Researcher: The target is a CARD domain-containing protein from Mytilus, possibly just one domain of it: MAETNKRIEKCLSFIKDNLTHVDSVVDKLIESDVIPMTERDSIVSKPLEREQIQSLLDVVTRKQKGDVFLAALVETKNEHVAVQIKSVKLSGEMETLGRSPTYSLTDRNVSIFITSH

The starting nanobody, numbered sequentially along its chain, is: EVQLVESGGGLVQPGGSLRLSCAASGRTSDISIMGWFRQAPGQEREFVALINFRTDYTDYSDSAKGRFTISRDNAKNTVYLQMNSLKPEDTGVYFCAALTRRPPAKLYWGQGTQVTVSS

This is the structural model for those sequences.
Amino acid sequence: MAETNKRIEKCLSFIKDNLTHVDSVVDKLIESDVIPMTERDSIVSKPLEREQIQSLLDVVTRKQKGDVFLAALVETKNEHVAVQIKSVKLSGEMETLGRSPTYSLTDRNVSIFITSH
Amino acid sequence: EVQLVESGGGLVQPGGSLRLSCAASGRTSDISIMGWFRQAPGQEREFVALINFRTDYTDYSDSAKGRFTISRDNAKNTVYLQMNSLKPEDTGVYFCAALTRRPPAKLYWGQGTQVTVSS
């Protein structure tokens, strides 16, 4: 959950450069109760599309609704943006090679919990 | 768990064609999107193409449009990338990716298949 929000924060420029159908994305977020209807006009009235995108991203990250945003992207012909967000590597994260990481690679004898079971 | 196995890479002359395949196995019923990325030496992995499994919507990078076609086999969780009019700039390791739907959505990667376009 929190990891998608962190990934979004690491690719803000990409999102602002590549997001399309911004009005449709906003509408999906209203339908999912992420954006209140009362805030719609304040987002869509911004003169630059990049400002509109920044405003909706501010709401998504503040409310920790990155996974809902991702779903909205998939539903609005923004699948490329959704996949790109999930492709962002967080610091210390191992790449998922067709399955969850199975084991810590550190040899310090500090057990890192292995998330794939 | 989702496992992805790519095949179909190789050496080809400029102007030639290759067809890549990616077979998904494991818990495949939750896959919403499959696609392809590529990585040239010294460069970051870049998006090539994707297909939405629910709607069959496809999308392509600018460099792939008009030359590459992504498709799927509905009876199997397999996607294909038909690559035509290949250029030396297309050289790299091609990775299959699969995005699962259920929260938290997870992106799975294959091991990659090498594509080399050289005269």

Modeller: All structures and effects on binding here are a model's predictions, not measured results.

Researcher: The first edit is I33T, in the nanobody's CDR1. I33 packs against the target's V74, E79 and V83. Is the edit predicted to be harmful or helpful?

Modeller: Very harmful, apparently. The model cannot place the variant confidently, so the starting design remains the parent, the best so far. Threonine keeps the branched shape but is smaller and polar, probably a poor match for the valines.

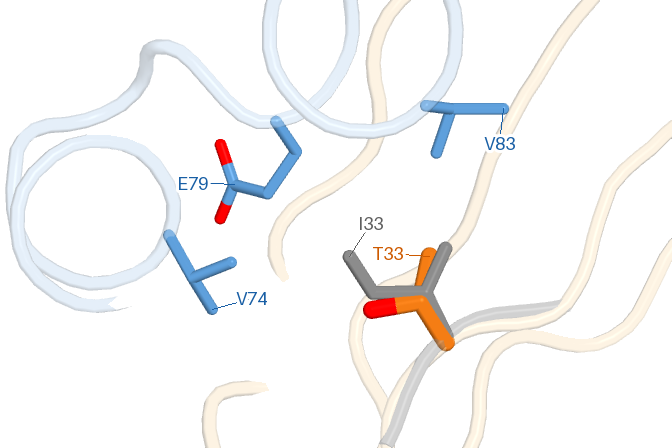
I33T overlaid on the parent's pose by V74, E79 and V83, with the old side chain gray, the new one orange and target residues blue. The close-ups each come from a single predicted structure, whose polar contacts are dashed; only those that persist from model to model count as bonds in the text.

Researcher: In CDR2, D59 only grazes the target's H80. Compared with the parent, does D59E improve predicted binding?

Modeller: No, it declines sharply, and no reliable pose emerges. Glutamate keeps the charge and only adds length. So faint a contact doesn't explain the loss.

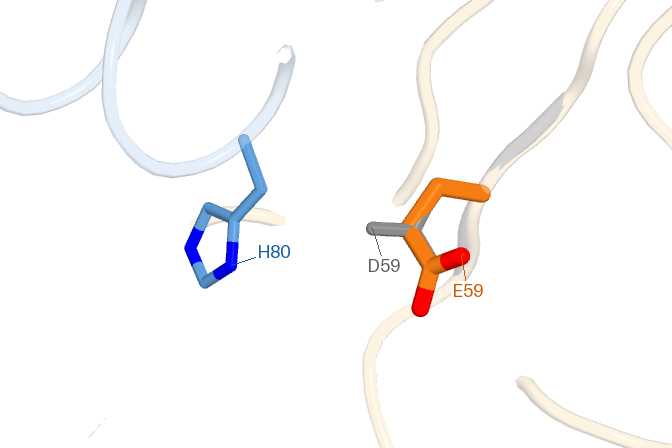
D59E overlaid on the parent's pose near the target's H80.

Researcher: L107 in CDR3 rests against the target's V83, K86 and S87. How does L107D stack up against the parent on predicted binding?

Modeller: Far behind it, with no dependable placement. A nearby lysine might seem to invite an acid, but leucine probably covers the valine and the lysine's hydrocarbon stem, where burying a charge is costly.

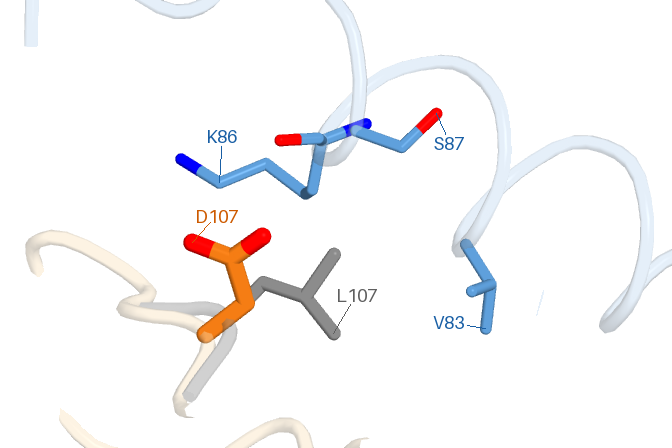
L107D overlaid on the parent's pose beside the target's V83, K86 and S87.

Researcher: A105 in CDR3 hydrogen-bonds through its backbone to the target's K86. Is A105S expected to hurt or help?

Modeller: It helps, apparently, and this variant becomes the parent. The pose shifts and the backbone bond persists. Serine adds a hydroxyl with little bulk, but the contacts don't reveal the source of the gain.

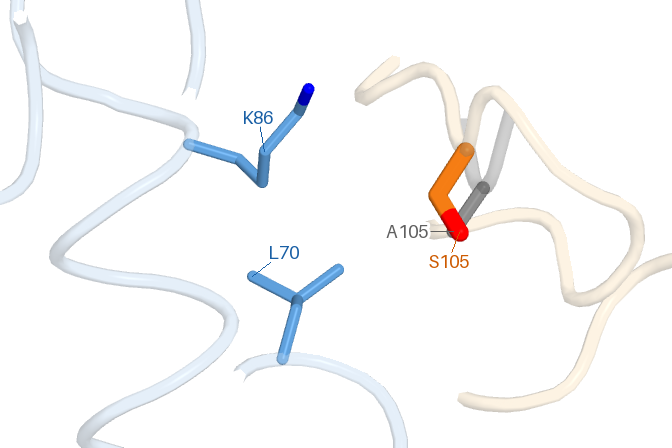
A105S beside the target's L70 and K86.

Researcher: Back at I33, which lies against the target's V74, E79 and V83, does I33A improve modelled binding over the new parent?

Modeller: No, it falls steeply, and the pose becomes uncertain. Alanine brings no polar group, so together with threonine it suggests that this patch needs enough hydrocarbon to fill it.

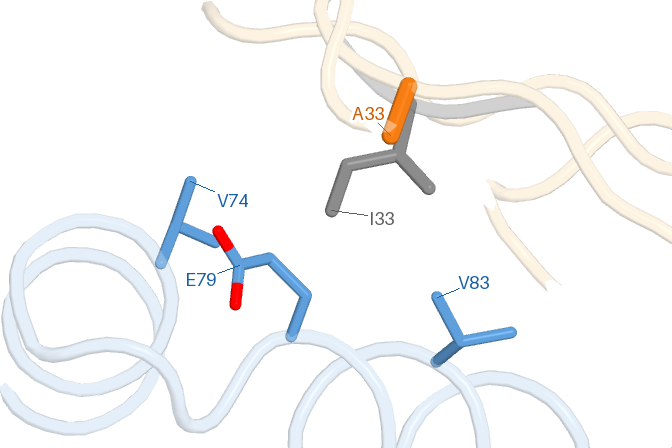
I33A overlaid on the parent's pose by the target's V74, E79 and V83.

Researcher: Y108 in CDR3 leans on T96 and G98 in a target loop. Where does Y108Q stand against the parent?

Modeller: Far behind it in predicted binding. Glutamine finds no stable contact, and the pose moves. The nanobody's F37 picks up the target's S87, but its Y57 loses K77, L107 loses V83, and W109 loses a backbone hydrogen bond to G98. The flat ring may brace the loop and help set the whole orientation.

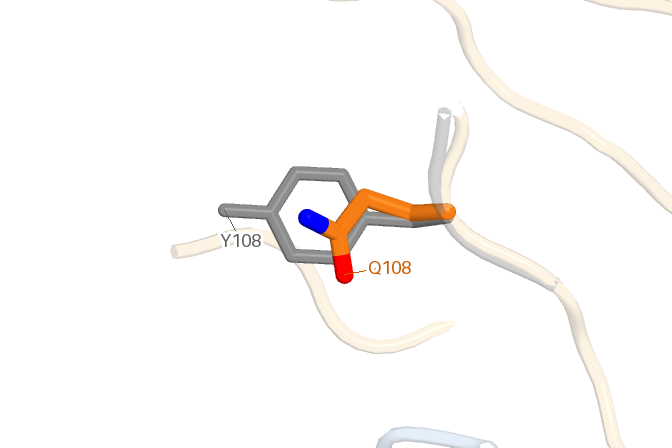
Y108Q with the parent laid onto the variant's pose, and no target residue near enough to draw.

Researcher: N52 in CDR2 touches the target's E79 and hydrogen-bonds to it. Is N52L harmful or helpful in the model?

Modeller: Strongly harmful, with no convincing pose. Leucine is similar in size but cannot donate a side-chain hydrogen bond, which probably leaves the glutamate covered and short of a partner.

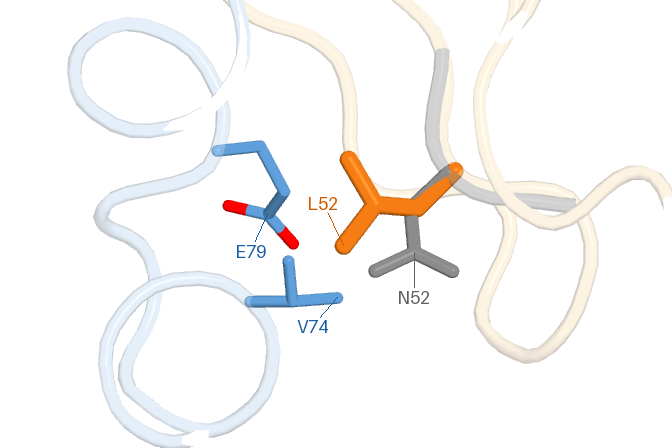
N52L overlaid on the parent's pose near the target's V74 and E79.

Researcher: S105 has that backbone bond to the target's K86. Does S105K bind better than the parent in the prediction?

Modeller: No, much worse, and the model settles on no arrangement. Alanine and serine both fit, so a long side chain may lack room. Its positive charge could also be unwelcome near K86.

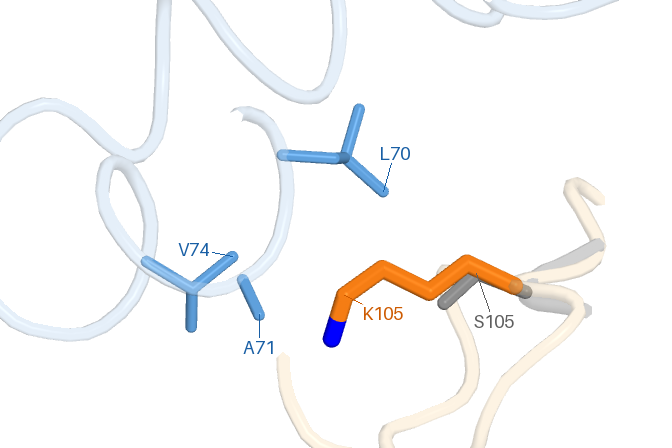
S105K overlaid on the parent's pose by the target's L70, A71 and V74.

Researcher: L50 in CDR2 sits against the target's E79 and H80. How does L50Y compare on predicted binding?

Modeller: It is far behind the parent, without a trustworthy pose. A rigid aromatic ring is probably too large for the space leucine occupies.

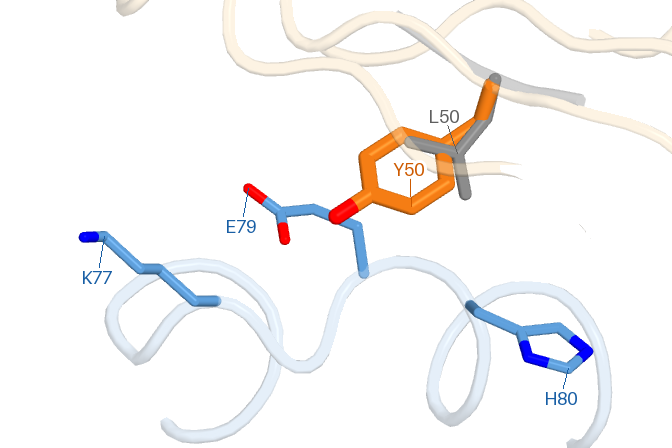
L50Y overlaid on the parent's pose near the target's K77, E79 and H80.

Researcher: Y57, also in CDR2, packs against the target's K77 and E79. Is Y57Q predicted to harm or help?

Modeller: It does serious harm, apparently, leaving the placement in doubt. Glutamine may give up the ring's packing without putting its amide anywhere useful.

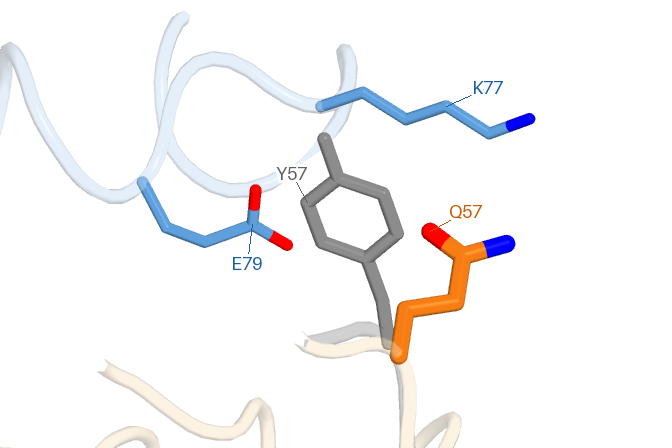
Y57Q overlaid on the parent's pose by the target's K77 and E79.

Researcher: Starting from the same tyrosine against the target's K77 and E79, does Y57N improve predicted binding?

Modeller: Yes, it improves, and Y57N joins A105S in the parent. Asparagine gives up K77 but touches E79 and hydrogen-bonds to it. The pose shifts, and the nanobody's Y108 and W109 lose their contacts with the target's G98. So the ring is dispensable, and the shorter amide probably meets E79 at a geometry that glutamine misses.

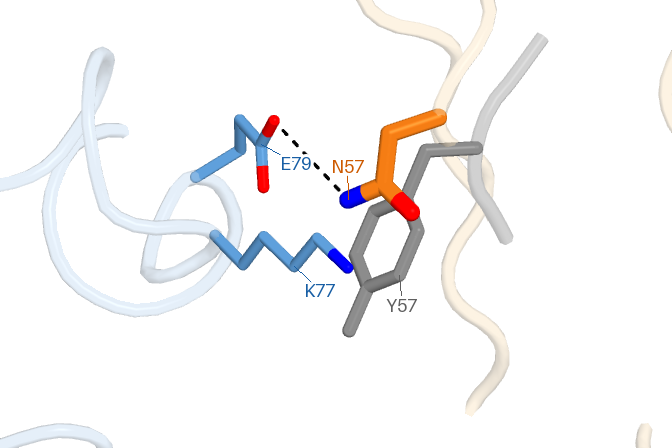
Y57N beside the target's K77 and E79.

Researcher: L50 still lies against the target's E79 and H80. How does L50I stack up against this parent?

Modeller: Behind it in predicted binding. Isoleucine keeps the same neighbours in a shifted pose. The nanobody's N52 gains a hydrogen bond to the target's V74 backbone and D59 gains one to H80, while W109 loses its packing on S87. Branching nearer the backbone may spoil the fit, and extra hydrogen bonds don't guarantee a better design.

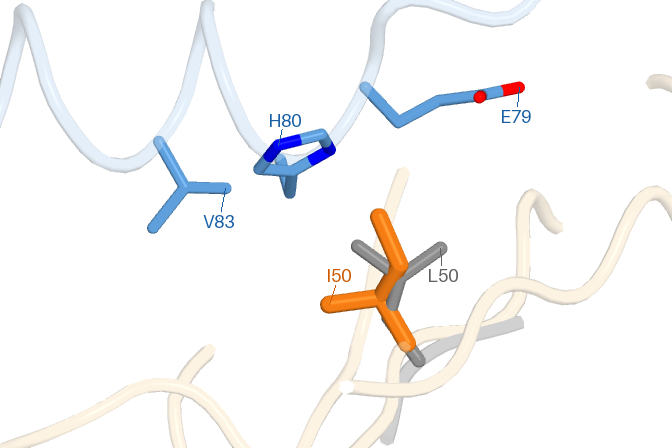
L50I beside the target's E79, H80 and V83.

Researcher: L99 in CDR3 presses against the target's K86. Should we expect L99Y to be harmful or helpful?

Modeller: Very harmful, according to the model, which finds no secure pose. Tyrosine can pack along a lysine, but here its bulk may crowd the target's helices.

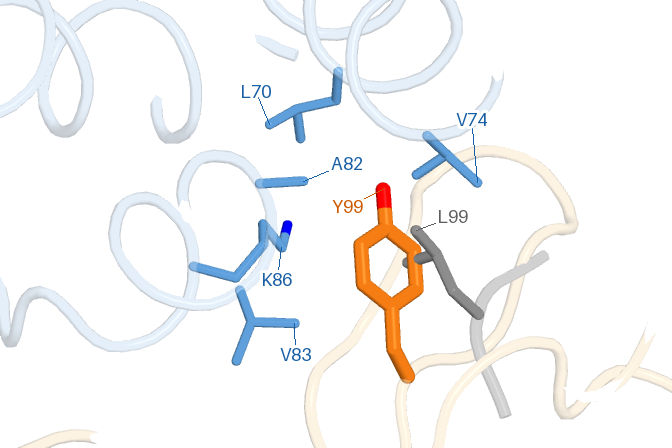
L99Y near the target's L70, V74, A82, V83 and K86.

Researcher: P104 in CDR3 touches the target's M1. Compared with the parent, does P104S improve computed binding?

Modeller: No, it drops heavily, and the pose is unresolved. Proline restricts the backbone, so serine may loosen CDR3 as well as offering methionine less nonpolar surface.

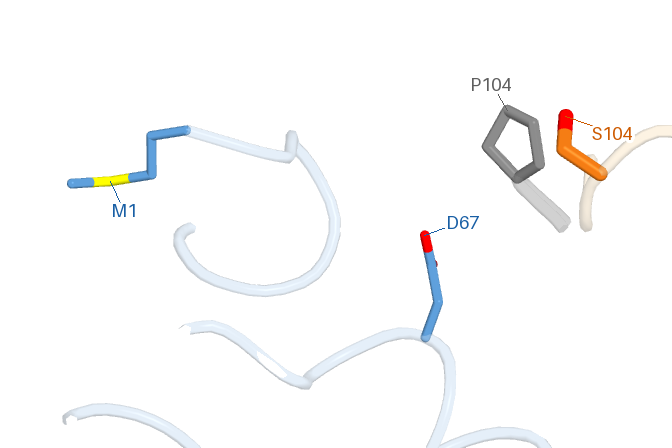
P104S near the target's M1 and D67.

Researcher: D59 still just brushes the target's H80. Where does D59S stand on predicted binding?

Modeller: Far behind the parent. The pose moves, and serine is just as marginal against H80. Both a longer acid and a small neutral residue do badly, so aspartate's length and charge may both matter, though the contacts don't show why.

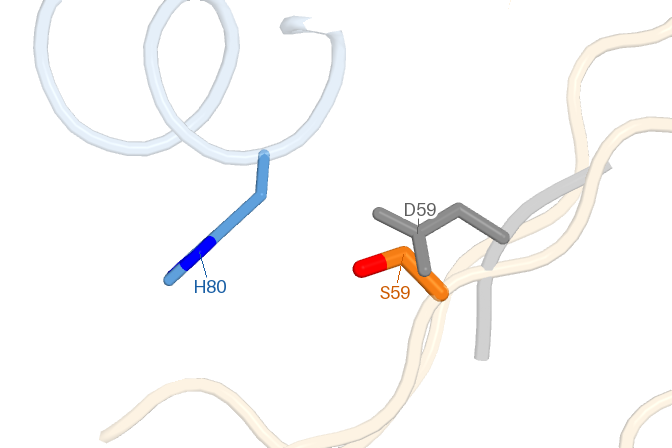
D59S near the target's H80.

Researcher: Returning to P104 and its contact with the target's M1, is P104W predicted to hurt or help?

Modeller: It hurts badly, and no firm pose appears. Tryptophan offers ample nonpolar surface yet fares poorly like serine, consistent with proline mattering for the loop's shape.

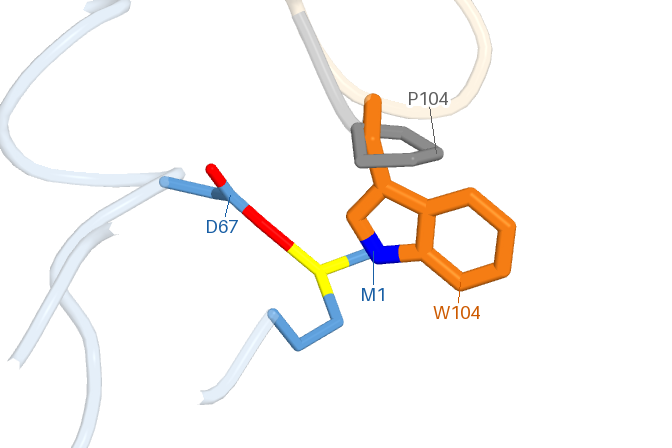
P104W overlaid on the parent's pose near the target's M1 and D67.

Researcher: N52 packs against the target's E79 and hydrogen-bonds to it. Does N52Y improve on the parent's predicted binding?

Modeller: No, it declines greatly, with no credible placement. Tyrosine can donate a hydrogen bond, but from much farther out. Taken with leucine, this suggests the site needs a donor that is also compact.

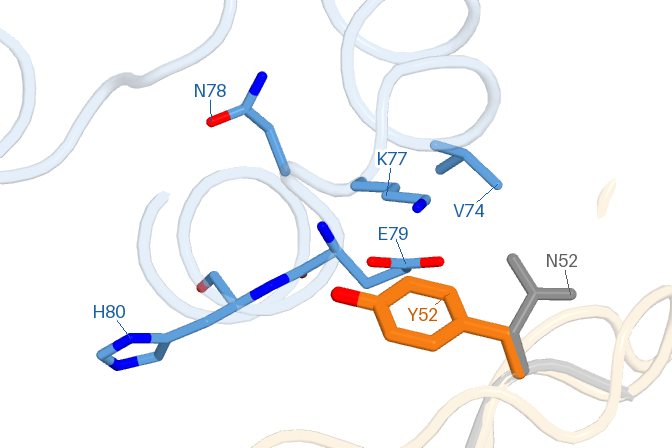
N52Y overlaid on the parent's pose by the target's V74, K77, N78, E79 and H80.

Researcher: I33 still meets the target's V74, E79 and V83. How does I33F stack up in the prediction?

Modeller: Far behind the parent, and the model cannot dock it with confidence. Smaller residues and now a larger one all do poorly, so the site seems to select isoleucine's size and shape as well as its hydrophobicity.

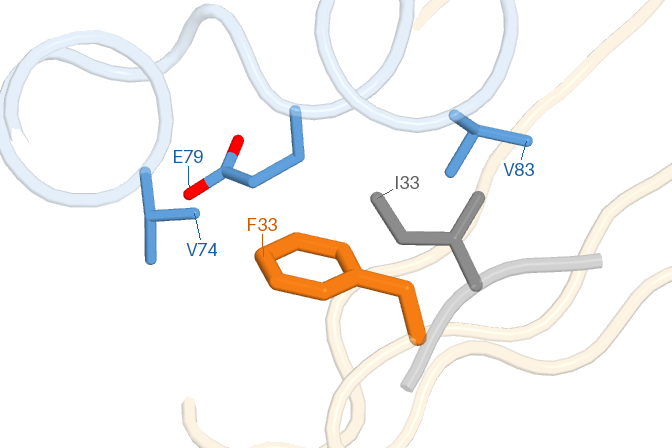
I33F beside the target's V74, E79 and V83.

Researcher: R101 in CDR3 has no consistent contact with the target. Is R101L harmful or helpful to predicted binding?

Modeller: Helpful, apparently, and it is carried forward. Leucine packs against the target's L70 and V74, nonpolar surface that probably suits it better than a charged arginine. The pose shifts, and the nanobody's S105 gains hydrogen bonds to the target's T4 and D67, reaching D67 through both side chain and backbone.

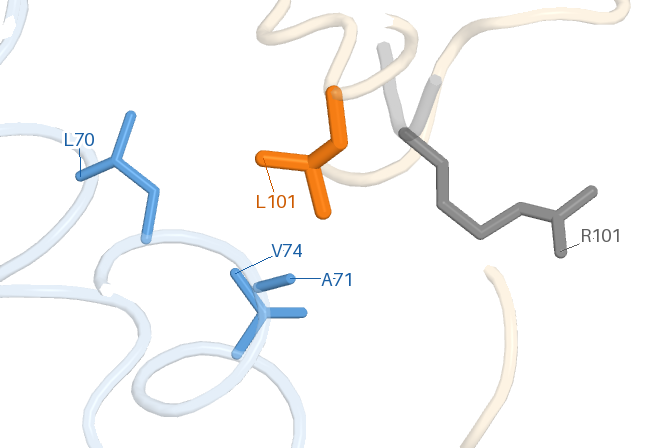
R101L beside the target's L70, A71 and V74.

Researcher: Which design is best overall?

Modeller: A105S+Y57N+R101L, which is predicted to bind far better than the start and has a confidently modelled interface. Its sequence is: EVQLVESGGGLVQPGGSLRLSCAASGRTSDISIMGWFRQAPGQEREFVALINFRTDNTDYSDSAKGRFTISRDNAKNTVYLQMNSLKPEDTGVYFCAALTLRPPSKLYWGQGTQVTVSS

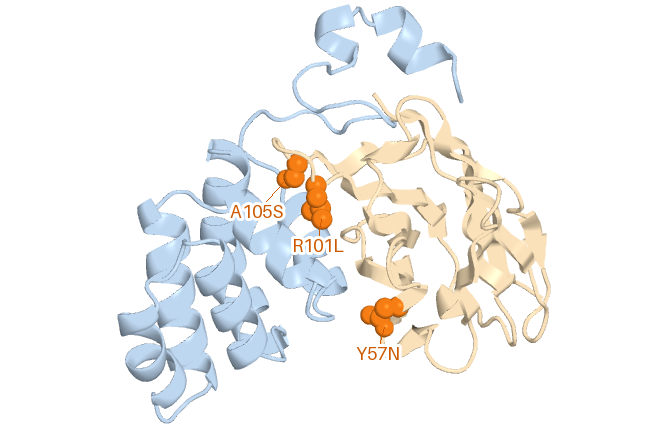
The whole final complex, with the target pale blue, the nanobody pale orange and side chains that differ from the start as orange spheres.

Researcher: What does this target want from a binder?

Modeller: The predictions favor closely fitted aliphatic side chains over its helices: the nanobody's I33 on V74 and V83, L101 on L70 and V74, L50 against E79 and H80, and L99 and L107 along K86. They favor short amides at nanobody positions 52 and 57 to hydrogen-bond with the target's E79, and a small serine at 105 to bond with T4, D67 and K86. The nanobody's P104, Y108 and D59 are best kept, even D59 with its faint contact.

The framework contributes too, though no variant tests it. Its F37 and F47 cover the target's V83 and H80, and its R45 forms a salt bridge with E95. Its V2, Q3 and W109 pair backbone to backbone with the target loop at G98 and R99.

On the nanobody, the predictions argue against aromatic rings at 33, 50, 52, 99 and 104, shrinking 33, removing the donor at 52, and putting an acid at 107 or a lysine at 105. Even close substitutes, such as isoleucine for leucine at 50 or glutamine for asparagine at 57, fare worse in the model, so reach and shape appear to count as much as chemical class.